The target was the RNA-binding S4 domain-containing protein from Acetobacteraceae.

Target sequence: MTLFPLSSALCRLGLAGSPQEAQALIRLELVRIDGDRATASASVGYGVTISLRNGPSAVVSRQAMGVR

Starting nanobody binder, numbered sequentially along the chain: QVQLVESGGGLVQAGGSLRLSCAASGSIRNFVFLGWYRQAPGKQRELVAAIFLSGYISYADSVKGRFTISRDNAKNTVYLQMNSLKPGDTAVYYCNLESASGSDDEEYWGQGTQVTVSS

Modelled complex:
């Protein structure tokens, strides 16, 4: 079972432009995991939808994460 | 070190407009967070609007459709255009910028500018 730290997933999905931006998004409670609030220590697996409040979203998939 | 100077606050009647400016002493091109907070007497400081390096922009629900955040990288300045002002928008407004390095020394705050909206 593959899990990604939320901040890493945000960067790899293009929802954050840097690790520092990802941490700011999480700290400000702007990130949702399948529509629910995310904690700073959250991890996500394949099939989960990560979204920004009133913003873009992406699904954690093998293609989206750049894994073959 | 980056220093921030806010301006544009003042007294305005309800329904009026103000434009706040936050001028930085250095380049803001690579900052990961450019934001405006506000704090009314007796209340906690709240995020009003922010631009992130990725281009994502967030607004507080109470100001959506009325406030617009923007930046001018050539002038190293962040703006907050405030339209249709209400007495509930009365607060001290603070500019807060965070650089890409992520250390505590890379977060910058202005001293604040007062906005007062009279009915």
């Amino acid at each position: 079972m593959t899990l990604f730290p939320l901040s890493s997933a945000l960067c790899r999905l293009g929802l954050a432009g840097s690790p520092q931006e990802a941490q700011a998004l999480i700290r400000l409670e702007l990130v949702r995991i399948d529509g629910d609030r995310a904690t700073a220590s959250a991890s996500v697996g394949y099939g989960v939808t990560i979204s920004l409040r009133n913003g873009p979203s992406a699904v954690v998939s093998r293609q989206a994460m750049g894994v073959r | 070190q980056v220093q921030l100077v806010e301006s544009g606050g003042g007294l305005v009647q309800a329904g009026g407009s103000l434009r706040l400016s936050c001028a930085a002493s250095g380049s803001i091109r690579n900052f990961v967070f450019l934001g405006w907070y506000r704090q009314a007497p007796g209340k906690q400081r709240e995020l009003v609007a922010a631009i992130f390096l990725s281009g994502y922009i967030s607004y507080a629900d109470s100001v959506k459709g009325r406030f617009t955040i923007s930046r001018d990288n050539a002038k190293n300045t962040v703006y907050l255009q405030m339209n249709s002002l209400k007495p509930g928008d009365t607060a001290v407004y603070y500019c807060n910028l965070e650089s890409a390095s992520g250390s505590d020394d890379e977060e910058y705050w202005g001293q604040g500018t007062q906005v007062t909206v009279s009915s």

All structures and binding effects described here were predicted by computation, and none was measured.

The first step was F52Y in the binder's CDR2, where the phenylalanine lay against target E21, A24, L25, L28 and L30. Predicted affinity decreased. The variant could not be placed on the target with confidence, but the patch is largely nonpolar and may have offered no partner for the added hydroxyl.

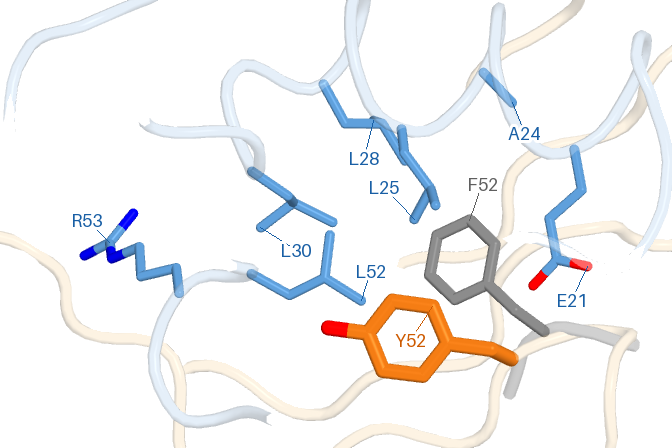
F52Y beside target E21, A24, L25, L28 and L30, with the old side chain gray, the new one orange and target residues blue. Here and below, any dashes link polar atoms that lie close in one sampled model; the text goes by what most predictions agree on, which may be fewer bonds.

S54D+G102H came next. Binder S54, in CDR2, touched target A16 and hydrogen-bonded to E21 through both backbone and side chain, while G102 in CDR3 only grazed target Q20. The pair was predicted to be harmful. No reliable binding arrangement emerged. An aspartate could have repelled E21, though its effect could not be separated from the histidine's.

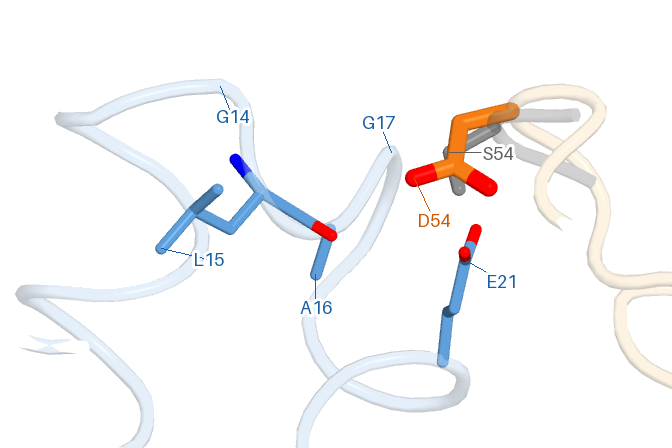
S54D, laid onto the parent's pose, near target A16 and E21.

In I57T+G102P, the binder's I57 in CDR2 had no lasting target contact, and G102 just brushed target Q20. The modelled interaction got weaker. The variant's position was uncertain, and the old contacts explained little. Proline restricts a backbone that glycine leaves flexible, but either change could have been responsible.

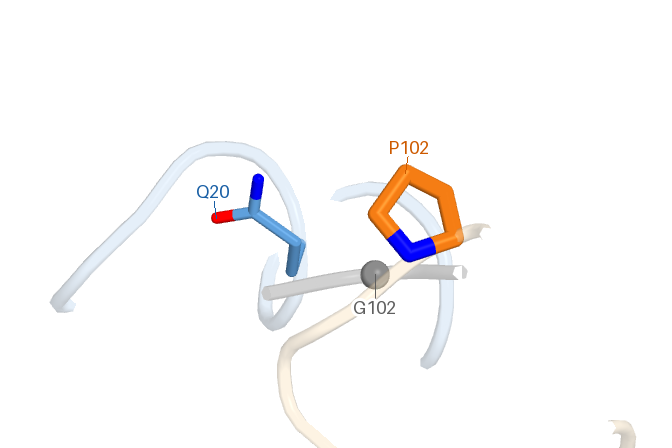
G102P with target Q20.

F52L replaced the binder ring that rested on target E21, A24 and the leucines L25, L28 and L30. Computed binding went down, with no dependable model of the complex. Leucine is hydrophobic too, so the site probably needed the breadth or flatness of the ring as well.

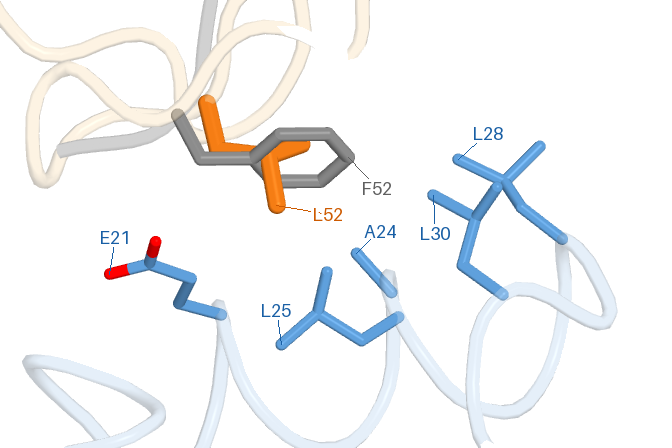
F52L among target E21, A24, L25, L28 and L30.

The next step, S54L, exchanged the binder serine that met target A16 and hydrogen-bonded to E21. It was predicted to be damaging, and the binder found no convincing placement. Leucine cannot form a side-chain hydrogen bond and may have been too bulky so near the target loop.

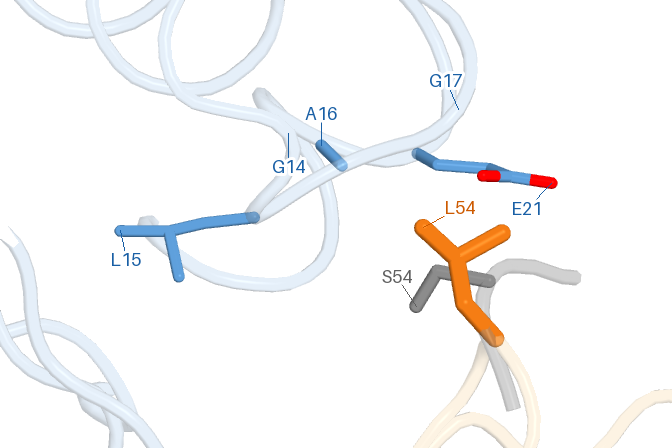
S54L beside target L15, A16, G17 and E21.

F52N put an amide in place of the binder ring covering target A24, L25, L28, L30 and part of E21. Predicted affinity decreased. The new contacts could not be established, but a short polar side chain would be expected to cover the leucines poorly.

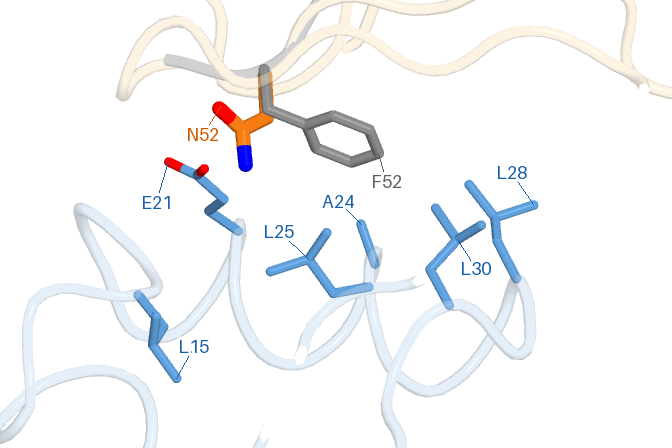
F52N, laid onto the parent's pose, with target E21, A24, L25, L28 and L30.

N30R+E107Q altered binder positions in CDR1 and CDR3, neither of which had touched the target consistently. The modelled interaction got stronger, and this variant became the parent sequence. Binder R30 still made no steady contact, while Q107 lightly touched target R27. Both changes made the binder more positive, but such sparse contacts did not explain the gain or show which change mattered.

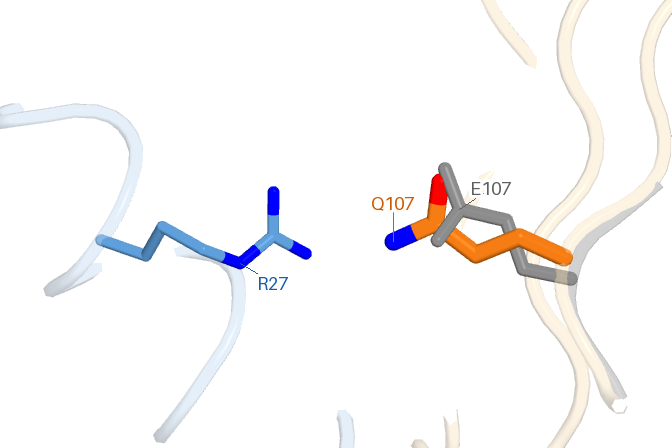
E107Q with target R27.

Y56F removed a hydroxyl from the binder's CDR2. In the parent sequence, the tyrosine lay against target L25, L30, L52, G55 and P56 and hydrogen-bonded to the backbone of target R53. Computed binding went down sharply. Phenylalanine kept the packing except at L30, but the hydrogen bond disappeared, as did a backbone hydrogen bond from binder Y59 to the same arginine. The hydroxyl therefore seemed to hold this stretch of the binder in register with the target loop.

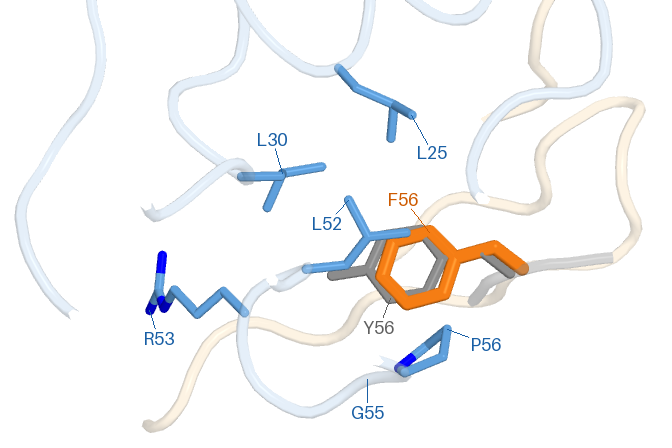
Y56F with target L25, L30, L52, R53, G55 and P56.

F52E introduced an acid where the binder's ring now contacted target E21, L25, L28 and L30. This was predicted to be severely damaging, and no trustworthy complex was obtained. Besides losing the ring, the change would have set a negative charge among leucines and close to another glutamate.

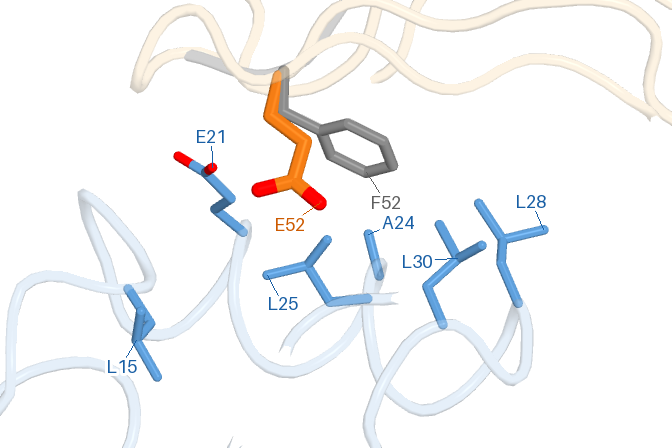
F52E, laid onto the parent's pose, near target E21, L25, L28 and L30.

F52W+Y56Q changed two CDR2 aromatics together. Binder F52 sat on target E21, L25, L28 and L30, and Y56 packed around target L25 and L52 while bonding to the R53 backbone. Predicted affinity decreased greatly. The binding geometry was left unresolved. Tryptophan may have been too large, and glutamine lacked the tyrosine's ring, but their separate costs were unknown.

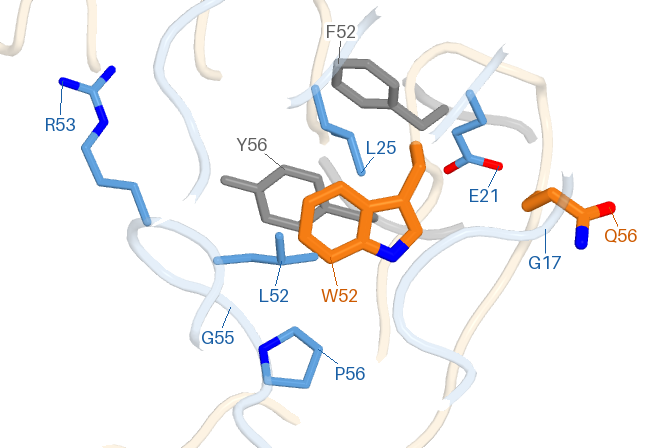
F52W+Y56Q with target E21, L25, L52, R53 and P56.

F52L was then tried in the parent sequence carrying N30R+E107Q, where the ring lay on target E21, L25, L28 and L30. The modelled interaction got much weaker, again without a credible placement. As in the starting design, a smaller, branched hydrophobe apparently could not stand in for phenylalanine.

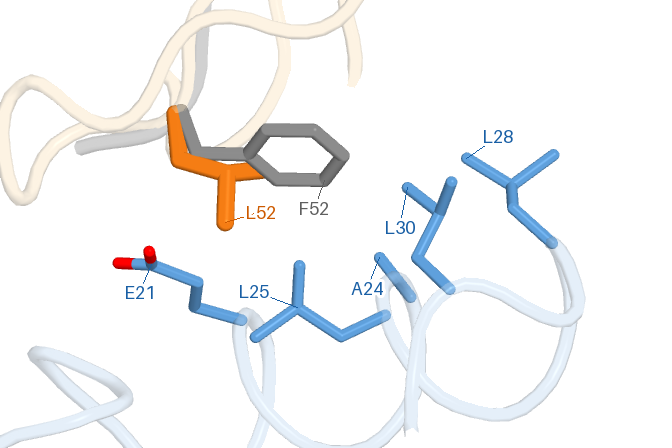
F52L, laid onto the parent's pose, with target E21, L25, L28 and L30.

Y56G+S58I replaced the binder tyrosine that joined the target's L25 and L52 surface to the R53 backbone, along with a CDR2 serine that touched target L30. The combination was predicted to be very harmful. No well-defined complex resulted. Glycine supplies neither ring nor hydroxyl, a plausible cause given Y56F, although isoleucine might also have crowded L30.

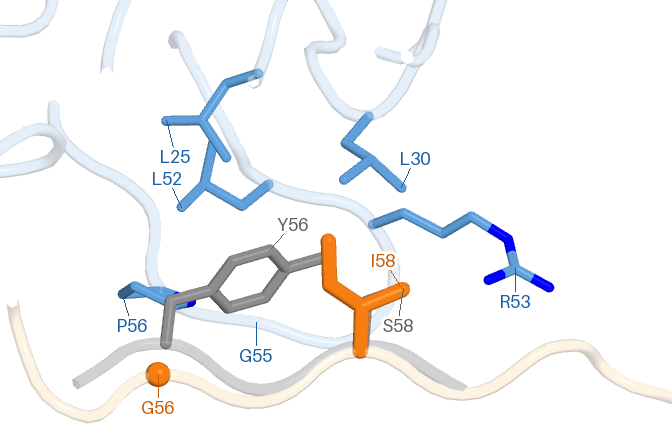
Y56G+S58I, laid onto the parent's pose, with target L25, L30, L52 and R53.

V32I enlarged a binder CDR1 side chain resting against target Q20 and E21. It was predicted to be tolerated, with essentially no difference, and the parent sequence kept its valine. Isoleucine touched the same residues, which suggested that there was room for the extra carbon but little for it to gain.

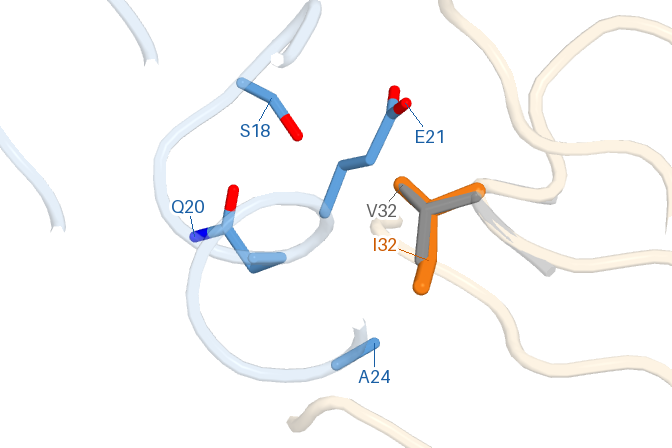
V32I beside target S18, Q20, E21 and A24.

R29G removed a long, charged side chain from the binder's CDR1 that had made no stable contact with the target. Predicted affinity increased, and the change joined N30R+E107Q in the parent sequence. Glycine made no steady contact either, so the interface offered no direct explanation, though the loop may have settled more easily. Since this change removed positive charge, the earlier gain did not support a simple rule of adding it.

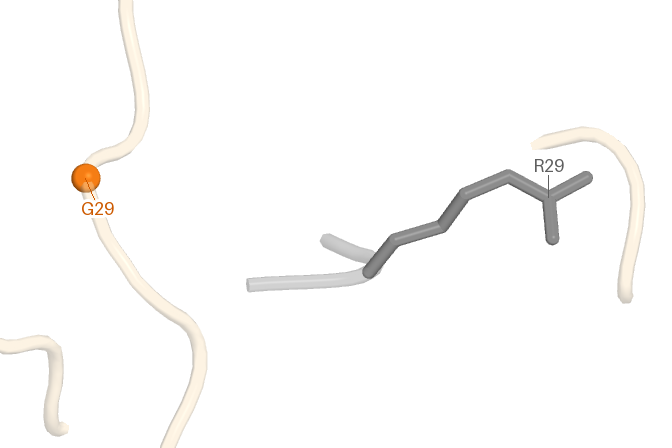
R29G, with the old binder laid onto the new pose and no target residue close enough to be drawn.

In S54A+A100S, binder S54 touched target A16 and was hydrogen-bonded to E21, and A100 in CDR3 rested on target Q20. Computed binding went down, so both changes were dropped. Binder A54 retained the A16 contact and the backbone hydrogen bond to E21 but lost the side-chain one, while S100 barely reached Q20. Either loss could have mattered, although every variant lacking the serine at 54 had fared worse.

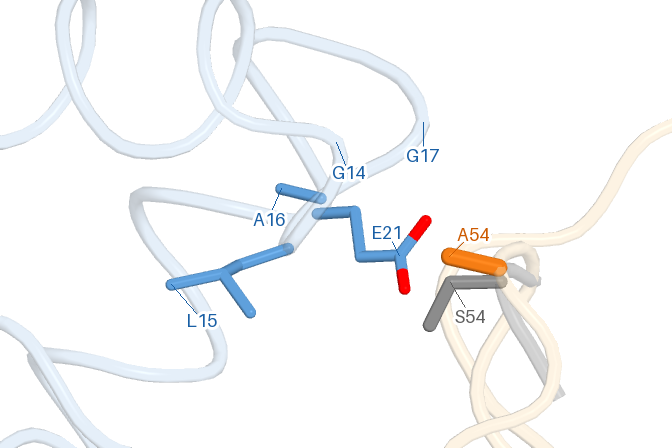
S54A with target A16, G17 and E21.

D105V replaced an aspartate in the binder's CDR3 that only skimmed target Q20. The change was predicted to be advantageous and was kept. Valine packed against Q20, although binder Y56 lost its contact with target L30. A small nonpolar side chain probably lay more comfortably along the glutamine than a carboxylate, which is costly to shield from water.

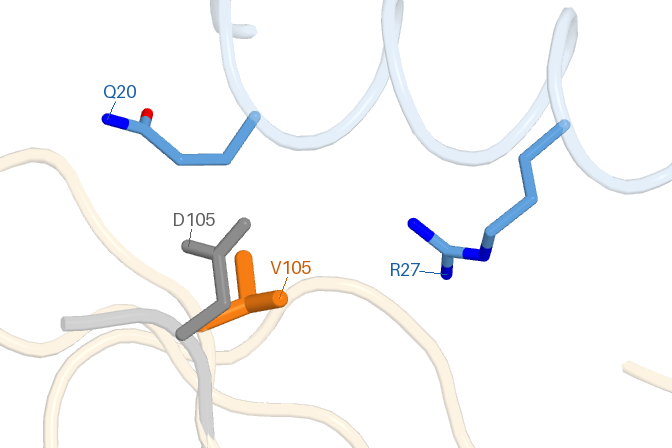
D105V with target Q20 and R27.

The best design overall carried R29G+N30R+D105V+E107Q. Its computed binding was far stronger than that of the starting design, and its interface was modelled with moderate confidence.

Final sequence: QVQLVESGGGLVQAGGSLRLSCAASGSIGRFVFLGWYRQAPGKQRELVAAIFLSGYISYADSVKGRFTISRDNAKNTVYLQMNSLKPGDTAVYYCNLESASGSDVEQYWGQGTQVTVSS

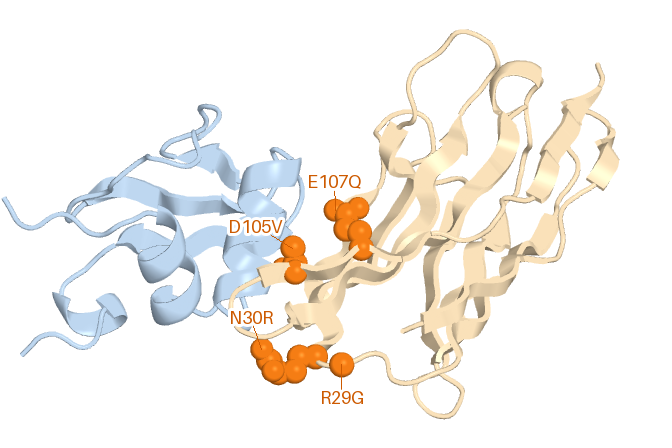
The whole final complex, with the target pale blue, the binder pale orange and side chains that differ from the start as orange spheres.

The predictions favored a binder that kept its CDR2 core intact. Position 52 was best served by phenylalanine over target E21, L25, L28 and L30, since smaller, polar, acidic and hydroxyl-bearing replacements all lowered predicted affinity, as did tryptophan in a paired change. Position 56 called for tyrosine, with its ring on target L25 and L52 and its hydroxyl available to the R53 backbone. Position 54 favored serine, small enough to sit by target A16 and able to hydrogen-bond to E21.

Around this core, the final model had salt bridges from binder D61 to target R53 and from binder E98 to target R27, a backbone hydrogen bond from binder Y59 to target R53, and binder F33 on target A24 and L28. None of these binder positions was varied. Near target Q20, the predictions favored modest nonpolar side chains, namely binder V32, A100 and V105, with isoleucine equally acceptable at 32. The gains came from peripheral changes in CDR1 and CDR3, although both pairs that replaced binder G102 fared worse for reasons that were not isolated. Above all, the predictions argued against disturbing F52, removing the hydroxyl of Y56, or placing bulk or negative charge at binder position 54 beside target E21.